# Tuning a minibinder against a YdeI/OmpD-like protein

The starting design is a helical minibinder of 94 residues, set against the bacteriocin resistance YdeI/OmpD-like protein of Terracoccus luteus. All structures and binding effects described here are computed, and none has been measured.

Target: MRFTGELLATGGTTTGFEVPDPVVEALGGGGRPKVAVTVDGYRFRTSIARMGGRYLLGVSGQRRAESGMTAGSTYEVDLELDAAPREVQLPAELDEALVADADARTYFDSLSHSRRSRLALSVDGAKAEATRRRRVDAVMTALRERSVP

Starting binder: GREELRRFLEILLEVQFDYKGGDLADAVEDAVERLVENFDLDEEDPEASDFLGRIVFALSAGDIRKALEYLVDRYAPDDEELVEELLEIYERRQ

Structure prediction before any mutation:
Amino acid sequence: MRFTGELLATGGTTTGFEVPDPVVEALGGGGRPKVAVTVDGYRFRTSIARMGGRYLLGVSGQRRAESGMTAGSTYEVDLELDAAPREVQLPAELDEALVADADARTYFDSLSHSRRSRLALSVDGAKAEATRRRRVDAVMTALRERSVP
Amino acid sequence: GREELRRFLEILLEVQFDYKGGDLADAVEDAVERLVENFDLDEEDPEASDFLGRIVFALSAGDIRKALEYLVDRYAPDDEELVEELLEIYERRQ
């Protein structure tokens, strides 16, 4: 889906696009659709928000700096529904441990994306094999005990 | 109250906003899920739904101050210093 819109300054440092109701409806992703956004070849993923009777797509200052977008300028905005499942890329050692423990795997799969990412990063952030193994063991202990924060 | 808002701040600190530049939508979705759970929000309630929309917009725009303003306005509107206090804690721990 495409629309032409001004990047609005919405108060403080906040900027965003107002997305026309017909465009959101055509996407078919509900009231808070996850989208892949393209503006002048710059791509990013975000969510469209519903607030005050409007659909708004926020653009951070970092994204403005990376893309060259400026408040007050008009852009062609390309939107695609991001319906892909939320996946966390697992280090091989953690994946192997989870394959070997179906109960822990079921609990791991029930965790939020943020929690799953933190556990994966604790292993993936270690270079030494012995350190990676210790972190896998710690993750598996937390999963078996249901003690992930 | 203040305790609830500190709990929300811990949620924000644990969610990896703009982590590795690629997954802001996932981080925002996780923050919303944790807000709904920890504050027992009813997404069918129009006022709660609008509040969540405001949080999604602010976080998606990378404006943590605005997200805290919406939160304080809902849960501690008379505490004029709380936004700055929470923001200082957040920025110090980044």

The binder docks mainly through its second and third helices. Helix 2 and the preceding loop offer Asp23, Asp26 and Glu29 to the target's Lys34, Arg45 and Arg86. Helix 3 lays Val56 and Phe57 against the target's strands. Each mutant is built on the current lead, initially this design.

## Glu29 to Gln

Once Glu29 to Gln is introduced, predicted binding is neither tighter nor weaker. This helix 2 residue trades salt bridges with the target's Lys34 and Arg86 for a hydrogen bond to Ser47, while still touching Arg86. Binder Asp30 gains a salt bridge to Arg86, which may compensate. Glu29 stays.

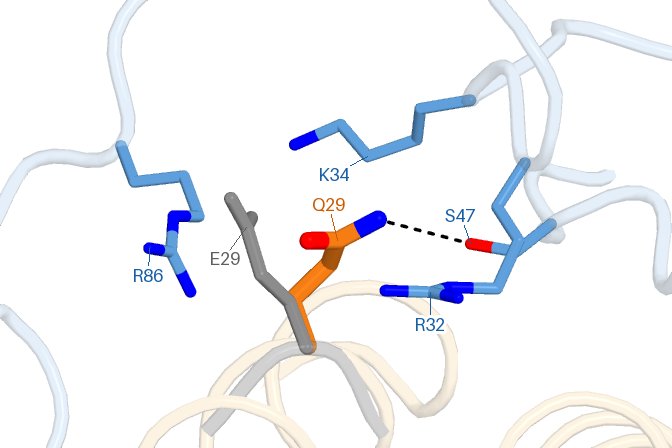
Glu29 to Gln near target Arg32, Lys34, Ser47 and Arg86, with the old side chain gray, the new one orange and target residues blue. Here and below, any dashes link polar atoms that lie close in one sampled model; a bond that most other predictions lack is treated as absent in the text.

## Arg54 to Trp

One would expect the Arg54 to Trp mutant to bind about as tightly as the current lead. Both side chains reach from helix 3 to the target's Met51, so the indole apparently offers little beyond arginine's aliphatic stem. The change is dropped.

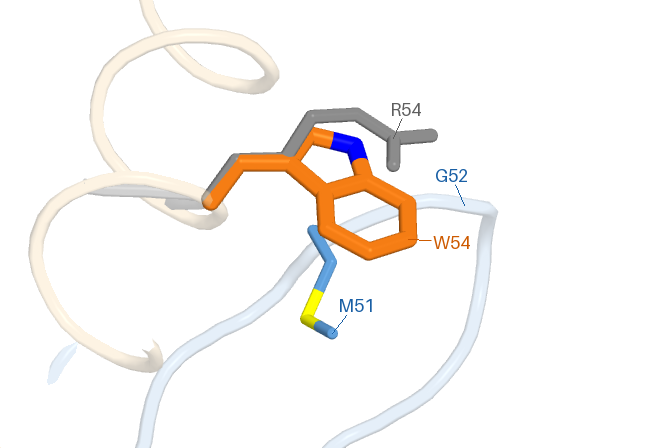
Arg54 to Trp beside target Met51 and Gly52.

## Gln16 to Arg

Gln16 to Arg is predicted to preserve affinity. Neither side chain makes lasting contact with the target from this loop, so the added charge has no partner there. Gln16 remains.

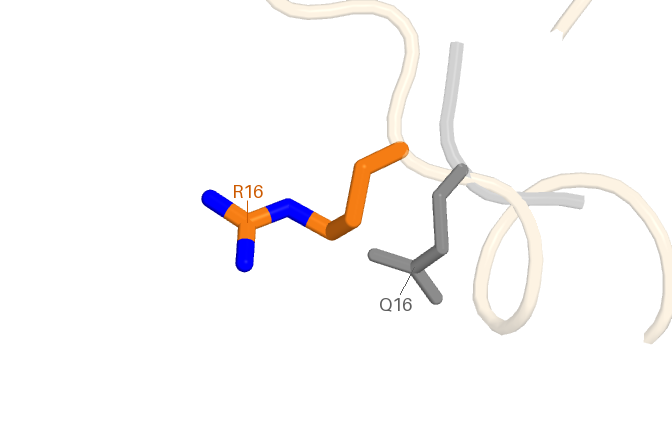
Gln16 to Arg, with no target residue close enough to draw.

## Asp63 to Glu

Asp63 to Glu seems, in the model, to leave affinity intact. The longer loop side chain moves its hydrogen bond from the target's Thr14 to Thr13 and touches both. One hydroxyl partner replaces another, and the lead is unchanged.

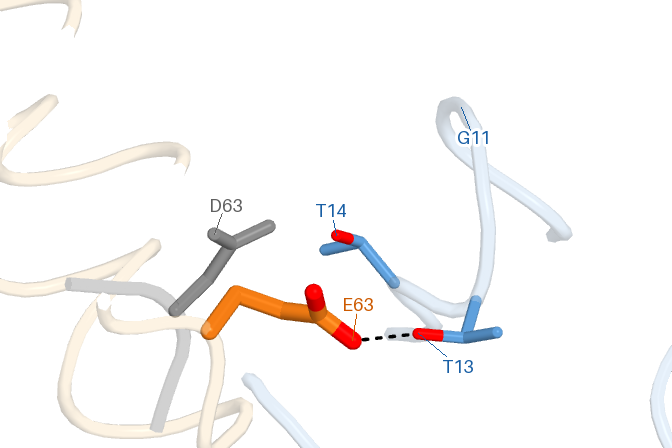
Asp63 to Glu near target Gly11, Thr13 and Thr14.

## Ala25 to Glu and Asp63 to Ser

Once Ala25 to Glu and Asp63 to Ser are introduced, the binder is predicted to bind more tightly. Ala25, in helix 2, touches only the target's Thr46. Glu25 lies along Arg45, Thr46 and Ser47, hydrogen bonding to both the backbone and side chain of Ser47. Ser63 gives up the hydrogen bond to target Thr14.

A carboxylate suits this polar strand, though the two effects cannot be separated. This mutant becomes the current lead.

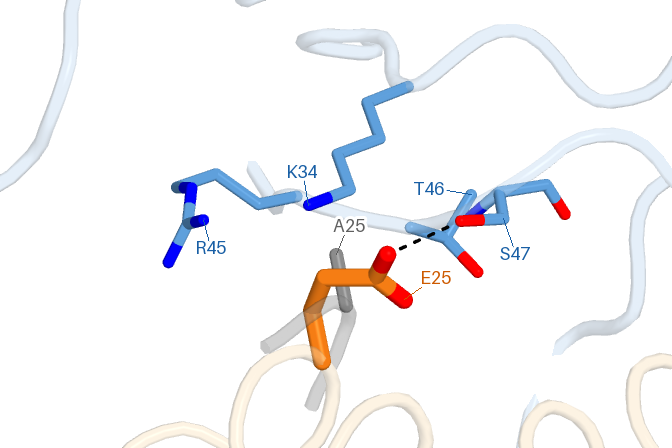
Ala25 to Glu against target Lys34, Arg45, Thr46 and Ser47.

## Glu33 to Lys and Phe57 to Leu

One would expect the mutant with Glu33 to Lys and Phe57 to Leu to bind far more weakly than the current lead. In helix 2, Lys33 loses the hydrogen bond to target Ser112 and brings positive charge toward a basic surface. In helix 3, Leu57 keeps target Met51, Leu56 and Leu57 and gains Ala49, but no longer reaches Thr10 or Gly58 as the ring does. Either change could be responsible, and both are discarded.

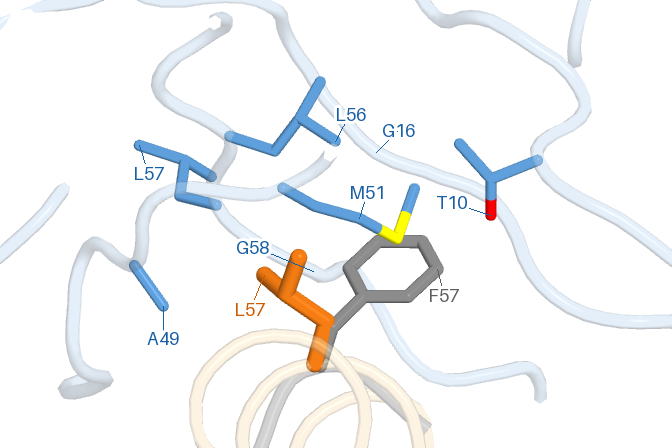
Phe57 to Leu among target Thr10, Ala49, Met51, Leu56, Leu57 and Gly58.

## Ala61 to Met

Ala61 to Met is predicted to reduce affinity relative to the current lead. Alanine, late in helix 3, rests against the target's Thr14, and methionine extends to Gly58, Val59 and Ser60 as well. However, binder Leu24 loses target Arg63, and binder Phe57 loses target Leu57. The extra bulk may unsettle the fit, so Ala61 stays.

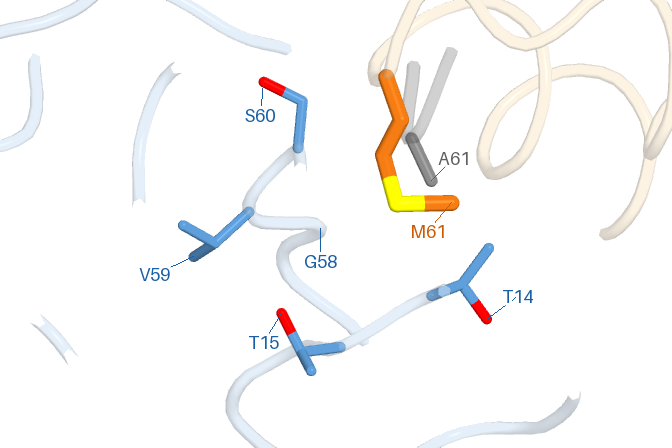
Ala61 to Met near target Thr14, Gly58, Val59 and Ser60.

## Glu33 to Phe and Glu37 to Asn

Glu33 to Phe with Glu37 to Asn seems to diminish predicted affinity sharply. Phe33 exchanges the hydrogen bond to target Ser112 for contact with Arg115 and Pro149. Asn37 forfeits a salt bridge to Arg115 and only grazes Pro149. Removing two helix 2 acids beside an arginine is a plausible cause, although neither change is tested alone. Neither is kept.

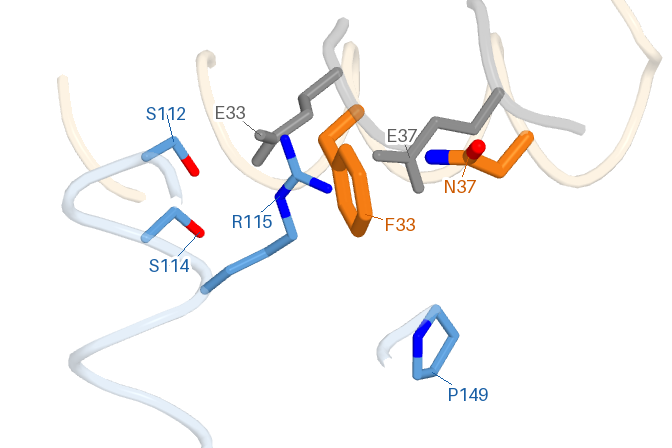
Glu33 to Phe and Glu37 to Asn near target Ser112, Ser114, Arg115 and Pro149.

## Glu29 to Ser and Gly62 to Leu

Once Glu29 to Ser and Gly62 to Leu are introduced, the modelled binder becomes much weaker. Ser29 replaces the salt bridge to target Lys34 with a hydrogen bond. Leu62, in the loop after helix 3, presses on target Ser60, which glycine merely brushes. Since Gln29 was tolerated earlier, lost charge alone seems an incomplete explanation. Serine's shorter reach or leucine's bulk may matter, and the lead stands.

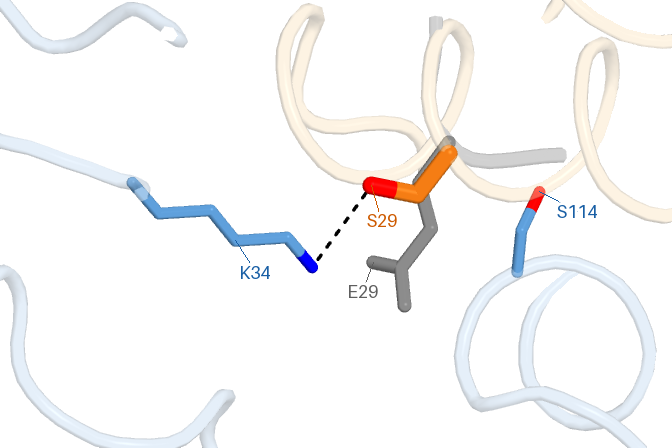
Glu29 to Ser near target Lys34 and Ser114.

## Glu43 to His and Ser63 to Gln

One would expect the mutant with Glu43 to His and Ser63 to Gln to bind much more weakly than the current lead. The original loop residues only skim the target's Arg32 and Thr14, respectively. The mutant cannot be placed reliably on the target, so its contacts offer no explanation. Both changes are dropped.

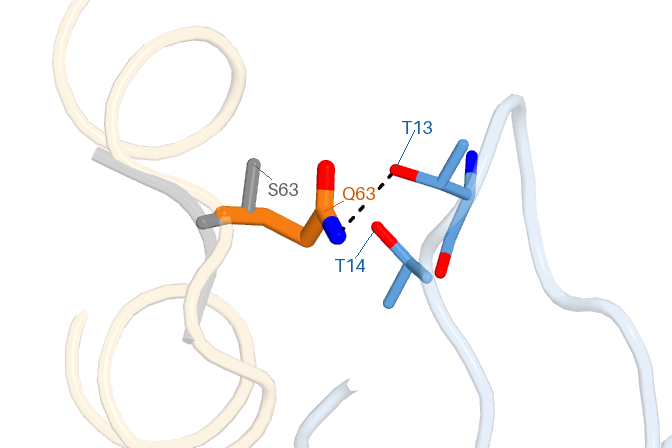
Ser63 to Gln with target Thr13 and Thr14.

## Glu43 to Asp

Glu43 to Asp is predicted to maintain the current lead's affinity. The shorter acid turns a glancing contact with target Arg32 into a salt bridge, while binder Arg34 loses its hydrogen bond to the backbone of target Pro149. Gains and losses may cancel, and Glu43 is retained.

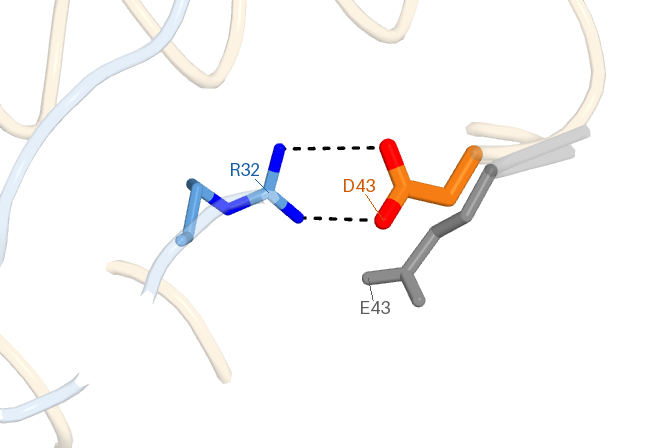
Glu43 to Asp beside target Arg32.

## Glu43 to Asp and Gly62 to Thr

Glu43 to Asp with Gly62 to Thr seems to lower the computed affinity. Asp43 again pairs with target Arg32, and Thr62 makes firmer contact with Ser60 than glycine does. Because Asp43 alone is neutral, Thr62 is the likely cause. This loop may need glycine's small size or backbone freedom, which would also fit the Leu62 result. The lead is unchanged.

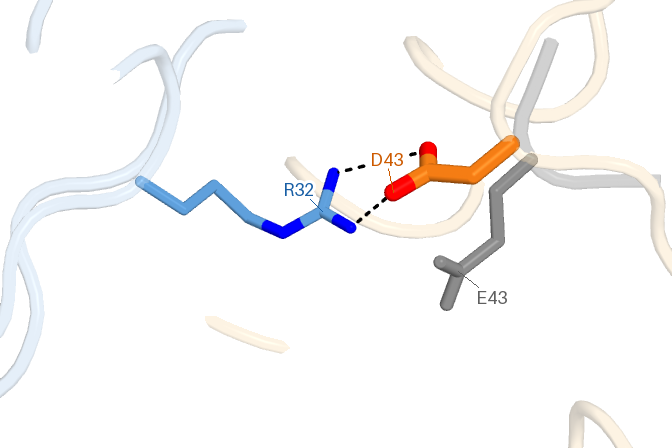
Glu43 to Asp with target Arg32.

## Gly21 to Asp

Once Gly21 to Asp is introduced, predicted binding stays about the same. Neither residue engages the target steadily from this loop, suggesting that negative charge needs a nearby partner to help. Gly21 stays.

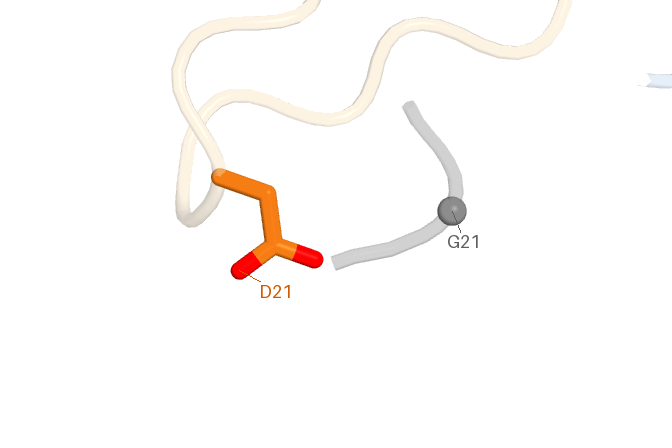
Gly21 to Asp, with the old binder laid onto the new pose and no target residue close enough to draw.

## Gly53 to Asp

One would expect the Gly53 to Asp mutant to bind more tightly than the current lead. Glycine, in helix 3, hardly meets the target's Ala49, Arg50 and Met51. Aspartate settles against Ala49 and Arg50, hydrogen bonds to the Arg50 backbone and forms a salt bridge with Arg32. Filling this gap with a short acid apparently outweighs losses nearby, such as binder Arg54's contact with Met51. The mutant becomes the current lead.

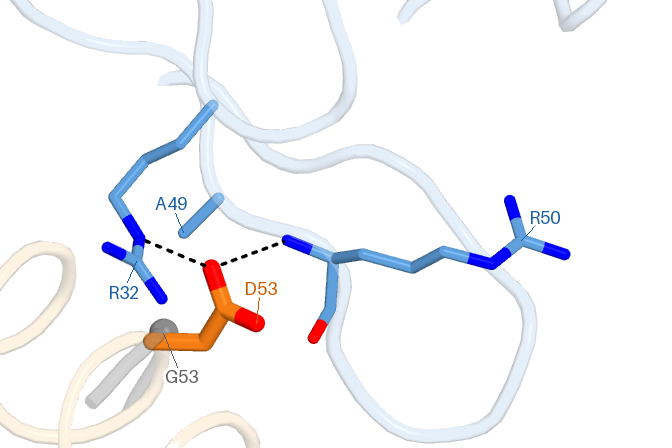
Gly53 to Asp against target Arg32, Ala49 and Arg50.

## Tyr19 to Phe and Ser49 to Asp

Tyr19 to Phe with Ser49 to Asp is predicted to enhance affinity over the current lead. In its loop, Tyr19 hydrogen bonds to the target's Ser114 backbone and touches Ser117, Arg118 and Leu121, whereas Phe19 only grazes Leu121. In helix 3, Asp49 keeps a backbone hydrogen bond to target Arg32 and turns serine's side-chain hydrogen bond into a salt bridge.

Binder Val15 and Asp30 also gain hydrogen bonds to target Arg118 and Ser114, respectively. The benefit could come from either site, and both changes are kept.

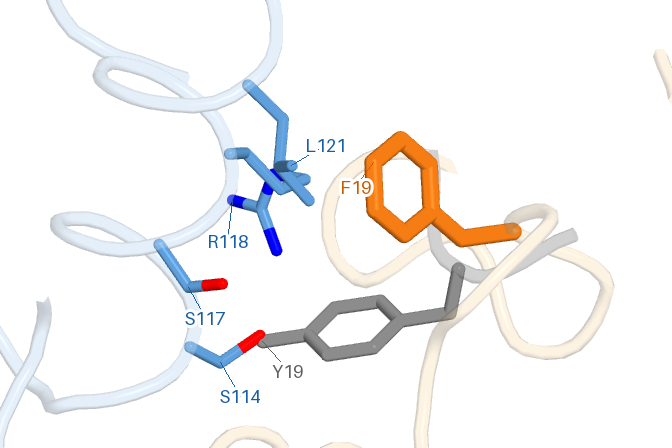
Tyr19 to Phe near target Ser114, Ser117, Arg118 and Leu121.

## What this target wants from a binder

That last mutant is the best design overall, with a confidently modelled interface and predicted binding far stronger than at the start. It carries Phe19, Glu25, Asp49, Asp53 and Ser63.

Final binder: GREELRRFLEILLEVQFDFKGGDLEDAVEDAVERLVENFDLDEEDPEADDFLDRIVFALSAGSIRKALEYLVDRYAPDDEELVEELLEIYERRQ

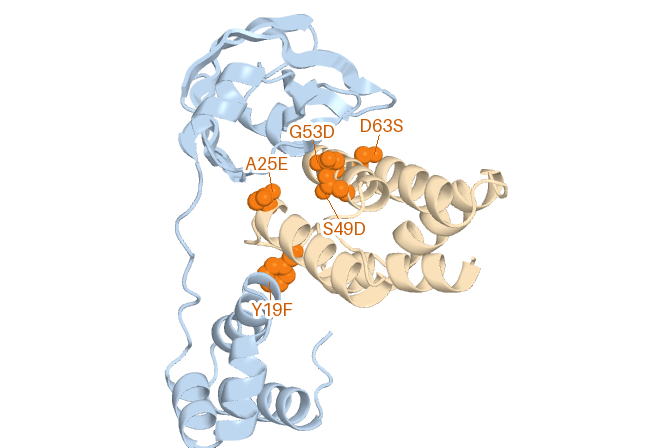
The final complex, with the target pale blue, the binder pale orange and side chains that differ from the start as orange spheres.

The predictions favor acids placed directly against the target's basic and polar groups. Binder Asp23, Asp26, Glu29 and Asp30 pair with target Arg63, Arg45, Arg86, Lys34 and Arg118, although position 29 also accepts glutamine. Binder Glu25 hydrogen bonds to target Ser47, while Asp49 and Asp53 share target Arg32. Of the retained changes, only Asp53 shows its benefit in isolation.

Beside these acids, binder Val56 and the ring of Phe57 provide nonpolar contact, the latter spanning target Thr10, Thr14, Met51, Leu56 and Gly58. Binder positions 61 and 62 fare best as alanine and glycine.

The predictions argue against adding bulk at those two positions and, less certainly because the changes came in pairs, against shrinking Phe57 or removing the acids at binder positions 33 and 37. Charge added where it finds no partner, as at binder positions 16 and 21, brings no predicted gain.